# Tuning a minibinder against an amino-acid acetyltransferase

A lone phenylalanine, set in a loop beside a helix, is the only aromatic residue at this site on an amino-acid acetyltransferase from Oxalobacteraceae.

Target sequence, possibly one domain of the enzyme: MATIRQATTADLPEIGQILENAGLPFSDIGPSHLPDFLVVEKDSAVVGCVGIERYGRDALLRSLAVDASRQGVGQGRHLVEAIEAHARQSGIARLFLLTTSASGFFEDHGYRAIAREDAPEALRHSTQFSKFCPASAVCMEKDLTQATKAGE

Starting minibinder, 92 residues: DDEFFEFLMGMSPEEFEEYLFSRYNLEELVELAMYLGRRLMDRYGFKNSRERRKLEFYMYWIERFRKRDDPEDLREFALAMLRYIRRVYNGR

All structures and binding effects here are computed, not measured. The binder faces the target with helices 4 and 5 and the loop before helix 4. Each trial mutates the parent sequence, meaning the best design so far.

## Trial 1: K54L

Problem: True or false: K54L, in binder helix 4, boosts predicted affinity.

Solution: True, predicted affinity goes up. Lysine lies against target P13 and E14, forming a salt bridge with E14. Leucine gives up that bridge, keeps both neighbors and adds Q17. Nonpolar packing seems to outweigh the charge pair, even though binder Y60 and W61 lose hydrogen bonds to the target loop. K54L joins the parent sequence.

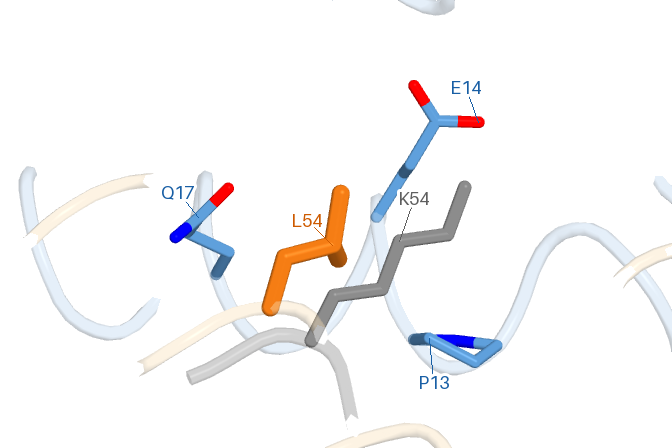
K54L, with the old side chain gray, the new one orange, and target P13, E14 and Q17 blue. Throughout, dashed lines are the polar contacts of just the one model drawn; the text counts only contacts that most of the models share.

## Trial 2: L54Q

Problem: In what direction, if any, does L54Q move predicted binding?

Solution: Downward. Glutamine still meets target P13 and E14 but loses Q17. Its polar amide probably covers this stretch of helix less well than leucine does. L54 stays.

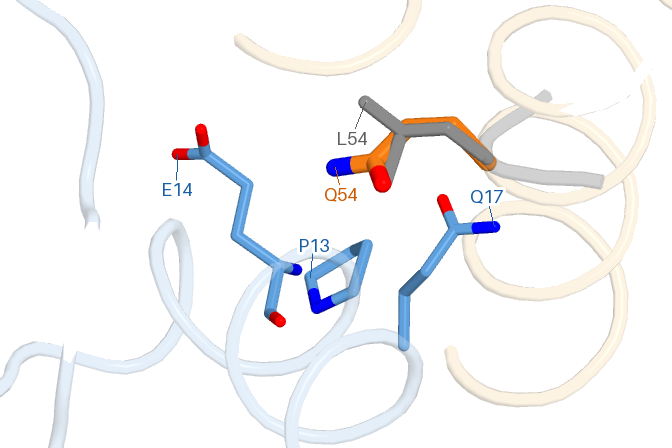
L54Q beside target P13, E14 and Q17.

## Trial 3: F57Y

Problem: Before F57Y, in helix 4, goes on an order sheet, does it hurt predicted binding?

Solution: Yes, predicted binding suffers. Phenylalanine rests against target P13, G16, Q17, E20 and F26. Tyrosine sits instead by F26, S27 and I29, hydrogen-bonding to the I29 backbone. The binder shifts, and its R50 and R53 lose salt bridges. The added hydroxyl may fit poorly where the plain ring sits. F57 stays.

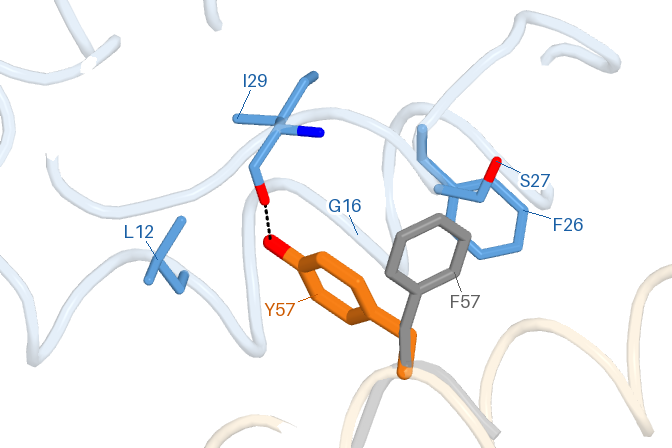
F57Y near target L12, G16, F26, S27 and I29, with the old binder laid onto the new pose.

## Trial 4: R53F

Problem: Say whether R53F, in helix 4, raises predicted binding.

Solution: It doesn't; it lowers it sharply. Arginine forms a salt bridge with target E20, which a phenyl ring cannot do. That loss may be the cause, but the variant has no reliable placement to inspect. R53 stays.

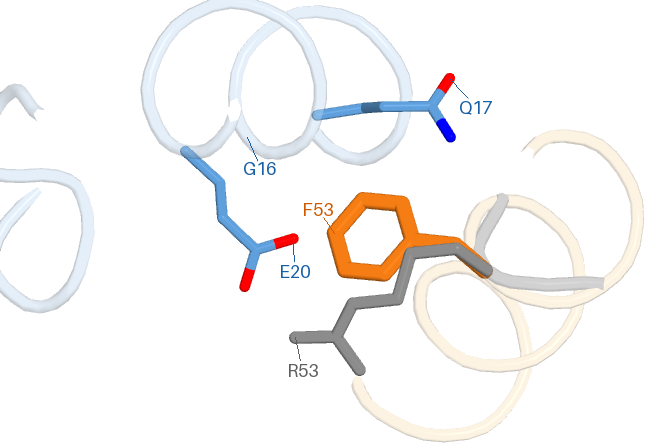
R53F laid onto the parent's pose, near target G16, Q17 and E20.

## Trial 5: L54M

Problem: True or false: L54M strengthens predicted binding.

Solution: False; predicted affinity goes down. Methionine touches target P13, E14 and Q17 just as leucine does, while binder F77 loses target A10. The contacts explain little, though leucine's branched, less flexible shape may fit better. L54 stays.

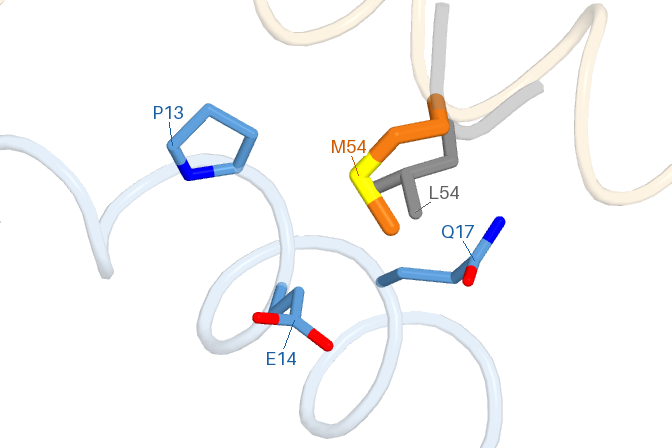
L54M beside target P13, E14 and Q17.

## Trial 6: D73N and F77Q

Problem: Which way, if any, do D73N and F77Q, both in helix 5, move predicted binding?

Solution: Steeply downward. In the parent sequence, D73 grazes target T9 and F77 covers target A10 and P13. The variant finds no dependable pose. Replacing a ring with an amide over that nonpolar patch is a plausible cause, but neither mutation is tested alone. Both are dropped.

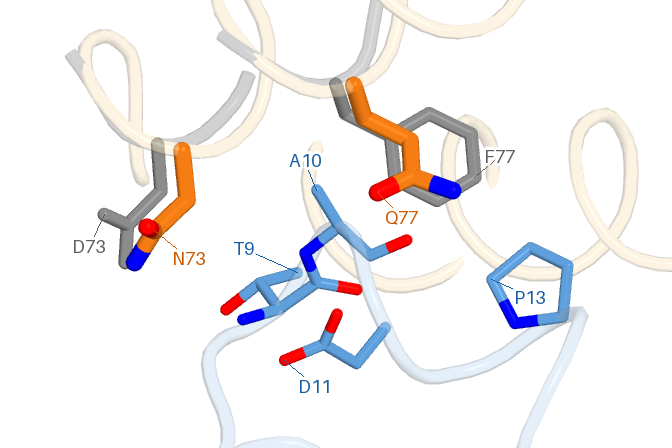
F77Q and D73N laid onto the parent's pose, near target T9, A10, D11 and P13.

## Trial 7: R50Q

Problem: Does R50Q, in the loop before helix 4, hurt predicted binding?

Solution: Yes, severely. Arginine forms a salt bridge with target D67, a backbone hydrogen bond with Q17 and a hydrogen bond to S69, despite lying against the like-charged R70. With glutamine, the binder's placement becomes uncertain, perhaps because the shorter, neutral side chain cannot sustain that network. R50 stays.

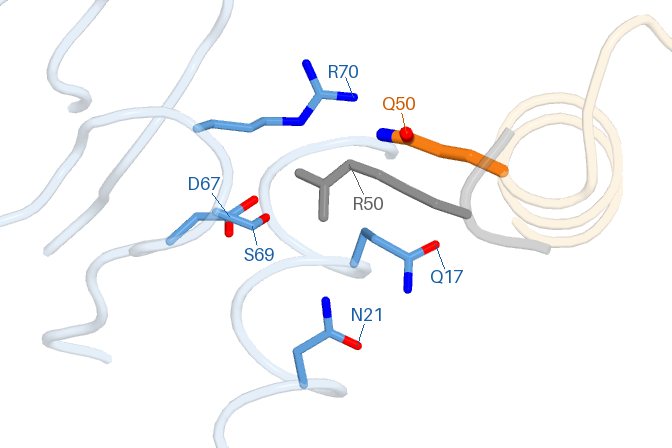
R50Q near target Q17, N21, D67, S69 and R70.

## Trial 8: F57N and F65L

Problem: Say whether F57N with F65L, both in helix 4, raises predicted binding.

Solution: It doesn't; it lowers it. Of the broad target surface under F57, asparagine keeps only P13. F65 lies against target T9 and P31, whereas leucine merely brushes I29. The binder shifts, and its R53 loses the bridge to target E20. Both smaller side chains cover less, so either could be responsible. Neither is kept.

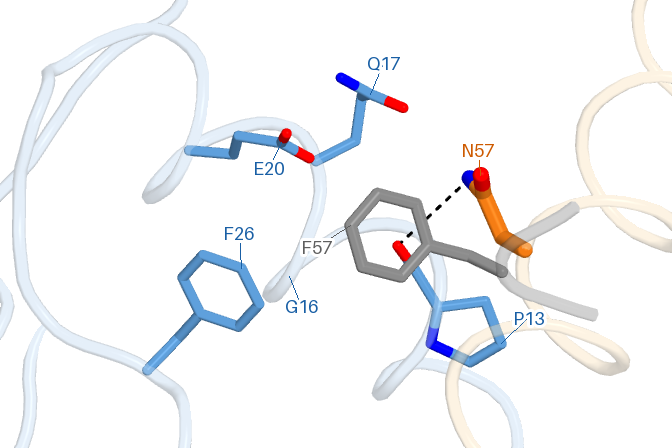
F57N near target P13, G16, Q17, E20 and F26.

## Trial 9: E76I

Problem: True or false: E76I, in helix 5, boosts predicted affinity.

Solution: True, predicted affinity rises. Glutamate makes no lasting target contact, while isoleucine settles against target A10, a natural nonpolar partner.

The binder also shifts. Its L54 now reaches target G16 and F26, and its F57 lies against L12, F26 and S27. Binder R50 leaves target D67 for E20, and binder R53 loses its salt bridge. The gain may reflect this rearrangement as well as the new contact. E76I joins the parent sequence.

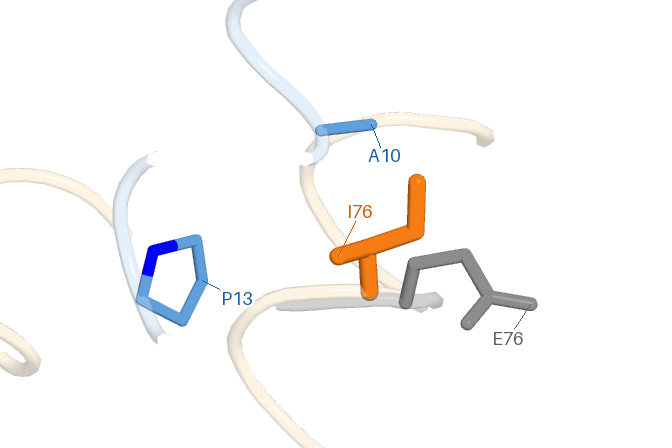
E76I near target A10 and P13, with the old binder laid onto the new pose.

## Trial 10: F57M

Problem: In what direction, if any, does F57M move predicted binding?

Solution: Far downward. Methionine keeps target F26 but trades L12 and S27 for P13, G16 and E20. The binder slides toward its earlier arrangement, and its L54 loses target G16 and F26. A flexible chain seems a poor substitute for the flat ring. F57 stays.

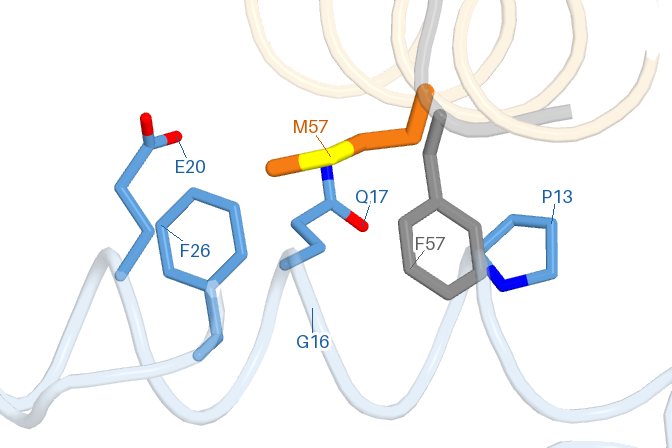
F57M near target P13, G16, Q17, E20 and F26, with the old binder laid onto the new pose.

## Trial 11: E51R and F65R

Problem: Before ordering E51R with F65R, both in helix 4, should we expect binding to suffer?

Solution: Yes, predicted binding falls heavily. E51 sits near the like-charged target E20, so arginine there looks helpful. F65R, however, puts a charge where a ring meets target T9 and P31. That may be the costly mutation, but the pair yields no trustworthy pose and the effects cannot be separated. Both are dropped.

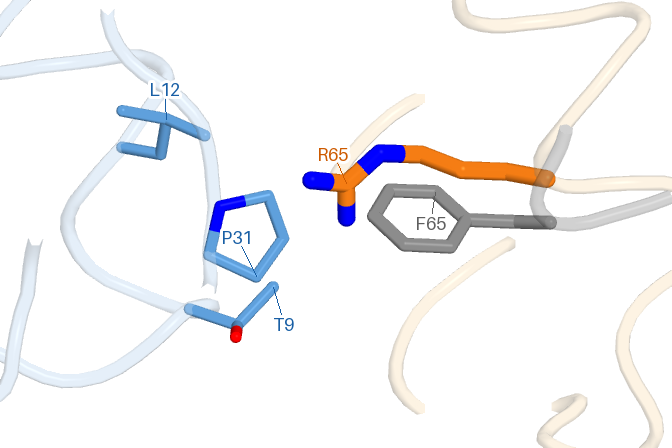
F65R laid onto the parent's pose, near target T9, L12 and P31.

## Trial 12: R53H and Y84L

Problem: Say whether R53H in helix 4, with Y84L in helix 5, raises predicted binding.

Solution: It doesn't; predicted binding is about flat. R53 now only skims target F26, as does histidine. Leucine loses the faint contact of Y84 with target Q17 and E20. Binder I76 gains target P13, while binder Y58 and R87 lose hydrogen bonds to Q17. Both mutated positions appear peripheral in this pose, and the parent sequence stands.

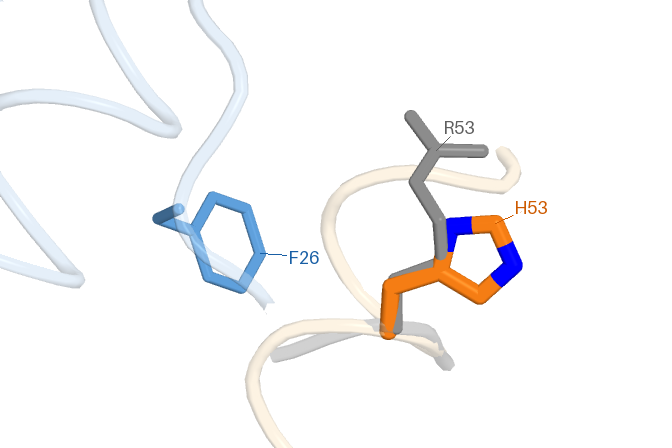
R53H beside target F26.

## Trial 13: L54Q

Problem: True or false: on the current parent sequence, L54Q improves predicted affinity.

Solution: False; predicted affinity drops steeply. Leucine now nestles among target G16, Q17, E20 and F26, and with glutamine no convincing pose emerges. The penalty is larger than in trial 2, perhaps because the amide would now face the F26 ring. L54 stays.

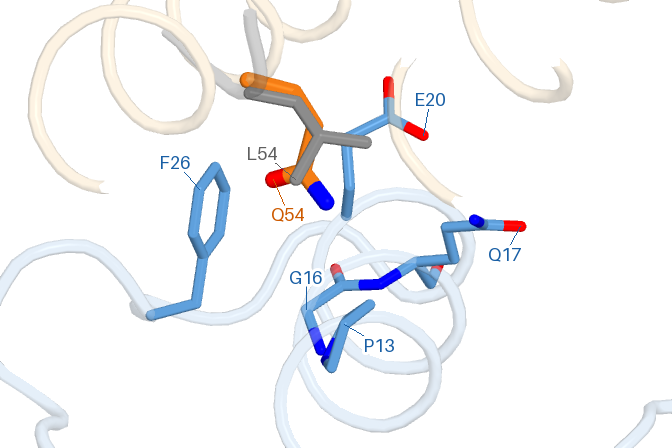
L54Q laid onto the parent's pose, near target P13, G16, Q17, E20 and F26.

## Trial 14: R23N and E51H

Problem: Which way, if any, do R23N in helix 2 and E51H in helix 4 move predicted binding?

Solution: Upward. Binder position 23 has no stable target contact before or after. At 51, histidine replaces a like-charge encounter with target E20 by a hydrogen bond, while binder R50 stops packing against E20. Turning repulsion into attraction is the likelier explanation, although E51H is not tested alone. Both mutations join the parent sequence.

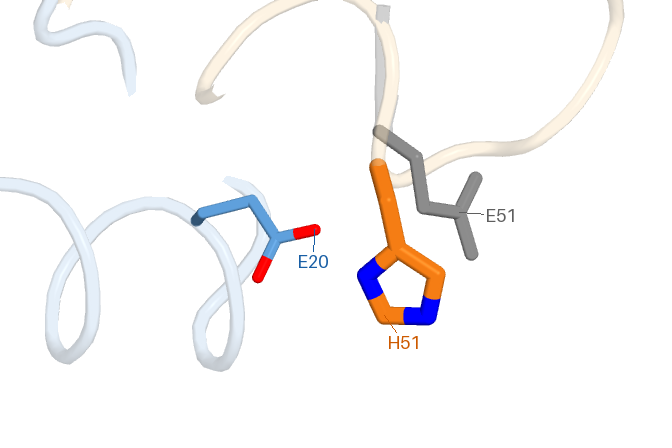
E51H beside target E20.

## Trial 15: F57L and Y60W

Problem: Does F57L with Y60W, both in helix 4, hurt predicted binding?

Solution: Yes, greatly. Tryptophan reaches target S27, where Y60 has no steady contact. Leucine keeps target F26 but exchanges L12 and S27 for P13 and Q17. The binder shifts, breaking the salt bridge between its R50 and target E20. Losing the ring at 57 may be responsible, though this pair alone cannot show it. Neither is kept.

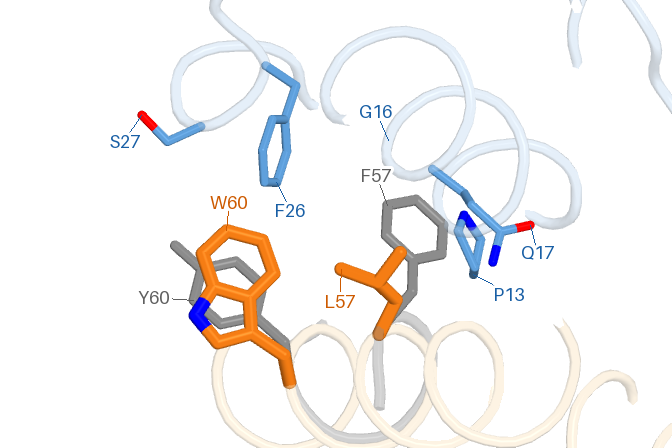
F57L and Y60W near target P13, G16, Q17, F26 and S27, with the old binder laid onto the new pose.

## Trial 16: F57L

Problem: Say whether F57L alone raises predicted binding.

Solution: It doesn't; it lowers it sharply. Leucine touches target P13 and Q17, abandoning L12, F26 and S27. The binder shifts again, and its R50 and L54 both lose contacts with target E20. F57L is thus enough for a large predicted loss without Y60W, suggesting that the ring holds the pose in place. F57 stays.

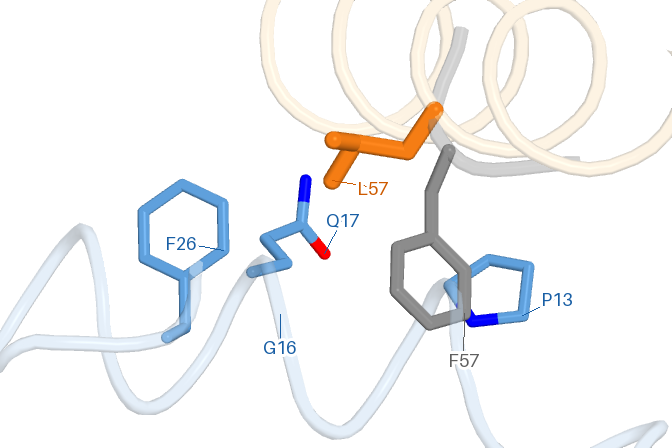
F57L near target P13, G16, Q17 and F26, with the old binder laid onto the new pose.

## The resulting design

The best design carries R23N, E51H, K54L and E76I. It is predicted to bind far better than the start, with a confidently modelled interface.

Final sequence: DDEFFEFLMGMSPEEFEEYLFSNYNLEELVELAMYLGRRLMDRYGFKNSRHRRLLEFYMYWIERFRKRDDPEDLRIFALAMLRYIRRVYNGR

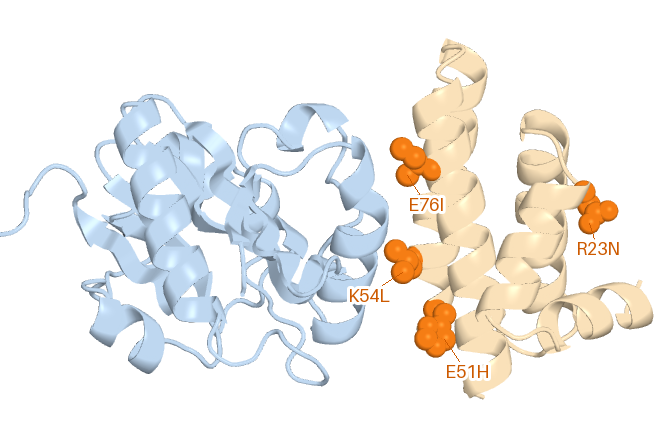
The final complex, with the target pale blue, the binder pale orange, and side chains that differ from the start as orange spheres.

## What this target wants

The predictions favor a nonpolar center around target F26: leucine at binder position 54 and phenylalanine at 57, which also meets target L12. Around it, binder W61 and F65 cover target P31, F77 covers L12 and P13, and isoleucine at 76 covers A10. The case for F65 and F77 rests on paired mutations, and that for W61 on contacts alone.

At the polar edge, the predictions favor partners for target E20: arginine at binder position 50 for a salt bridge and, probably, histidine at 51 for a hydrogen bond. Binder Y58 and R87 hydrogen-bond to target Q17, though these bonds appear dispensable.

The predictions disfavor lysine, glutamine or methionine at 54, every tested replacement of F57, glutamine at 50 and, in the earlier pose, phenylalanine at 53. More tentatively, they argue against an acid facing target E20 and against polar or charged side chains at binder positions 65 and 77.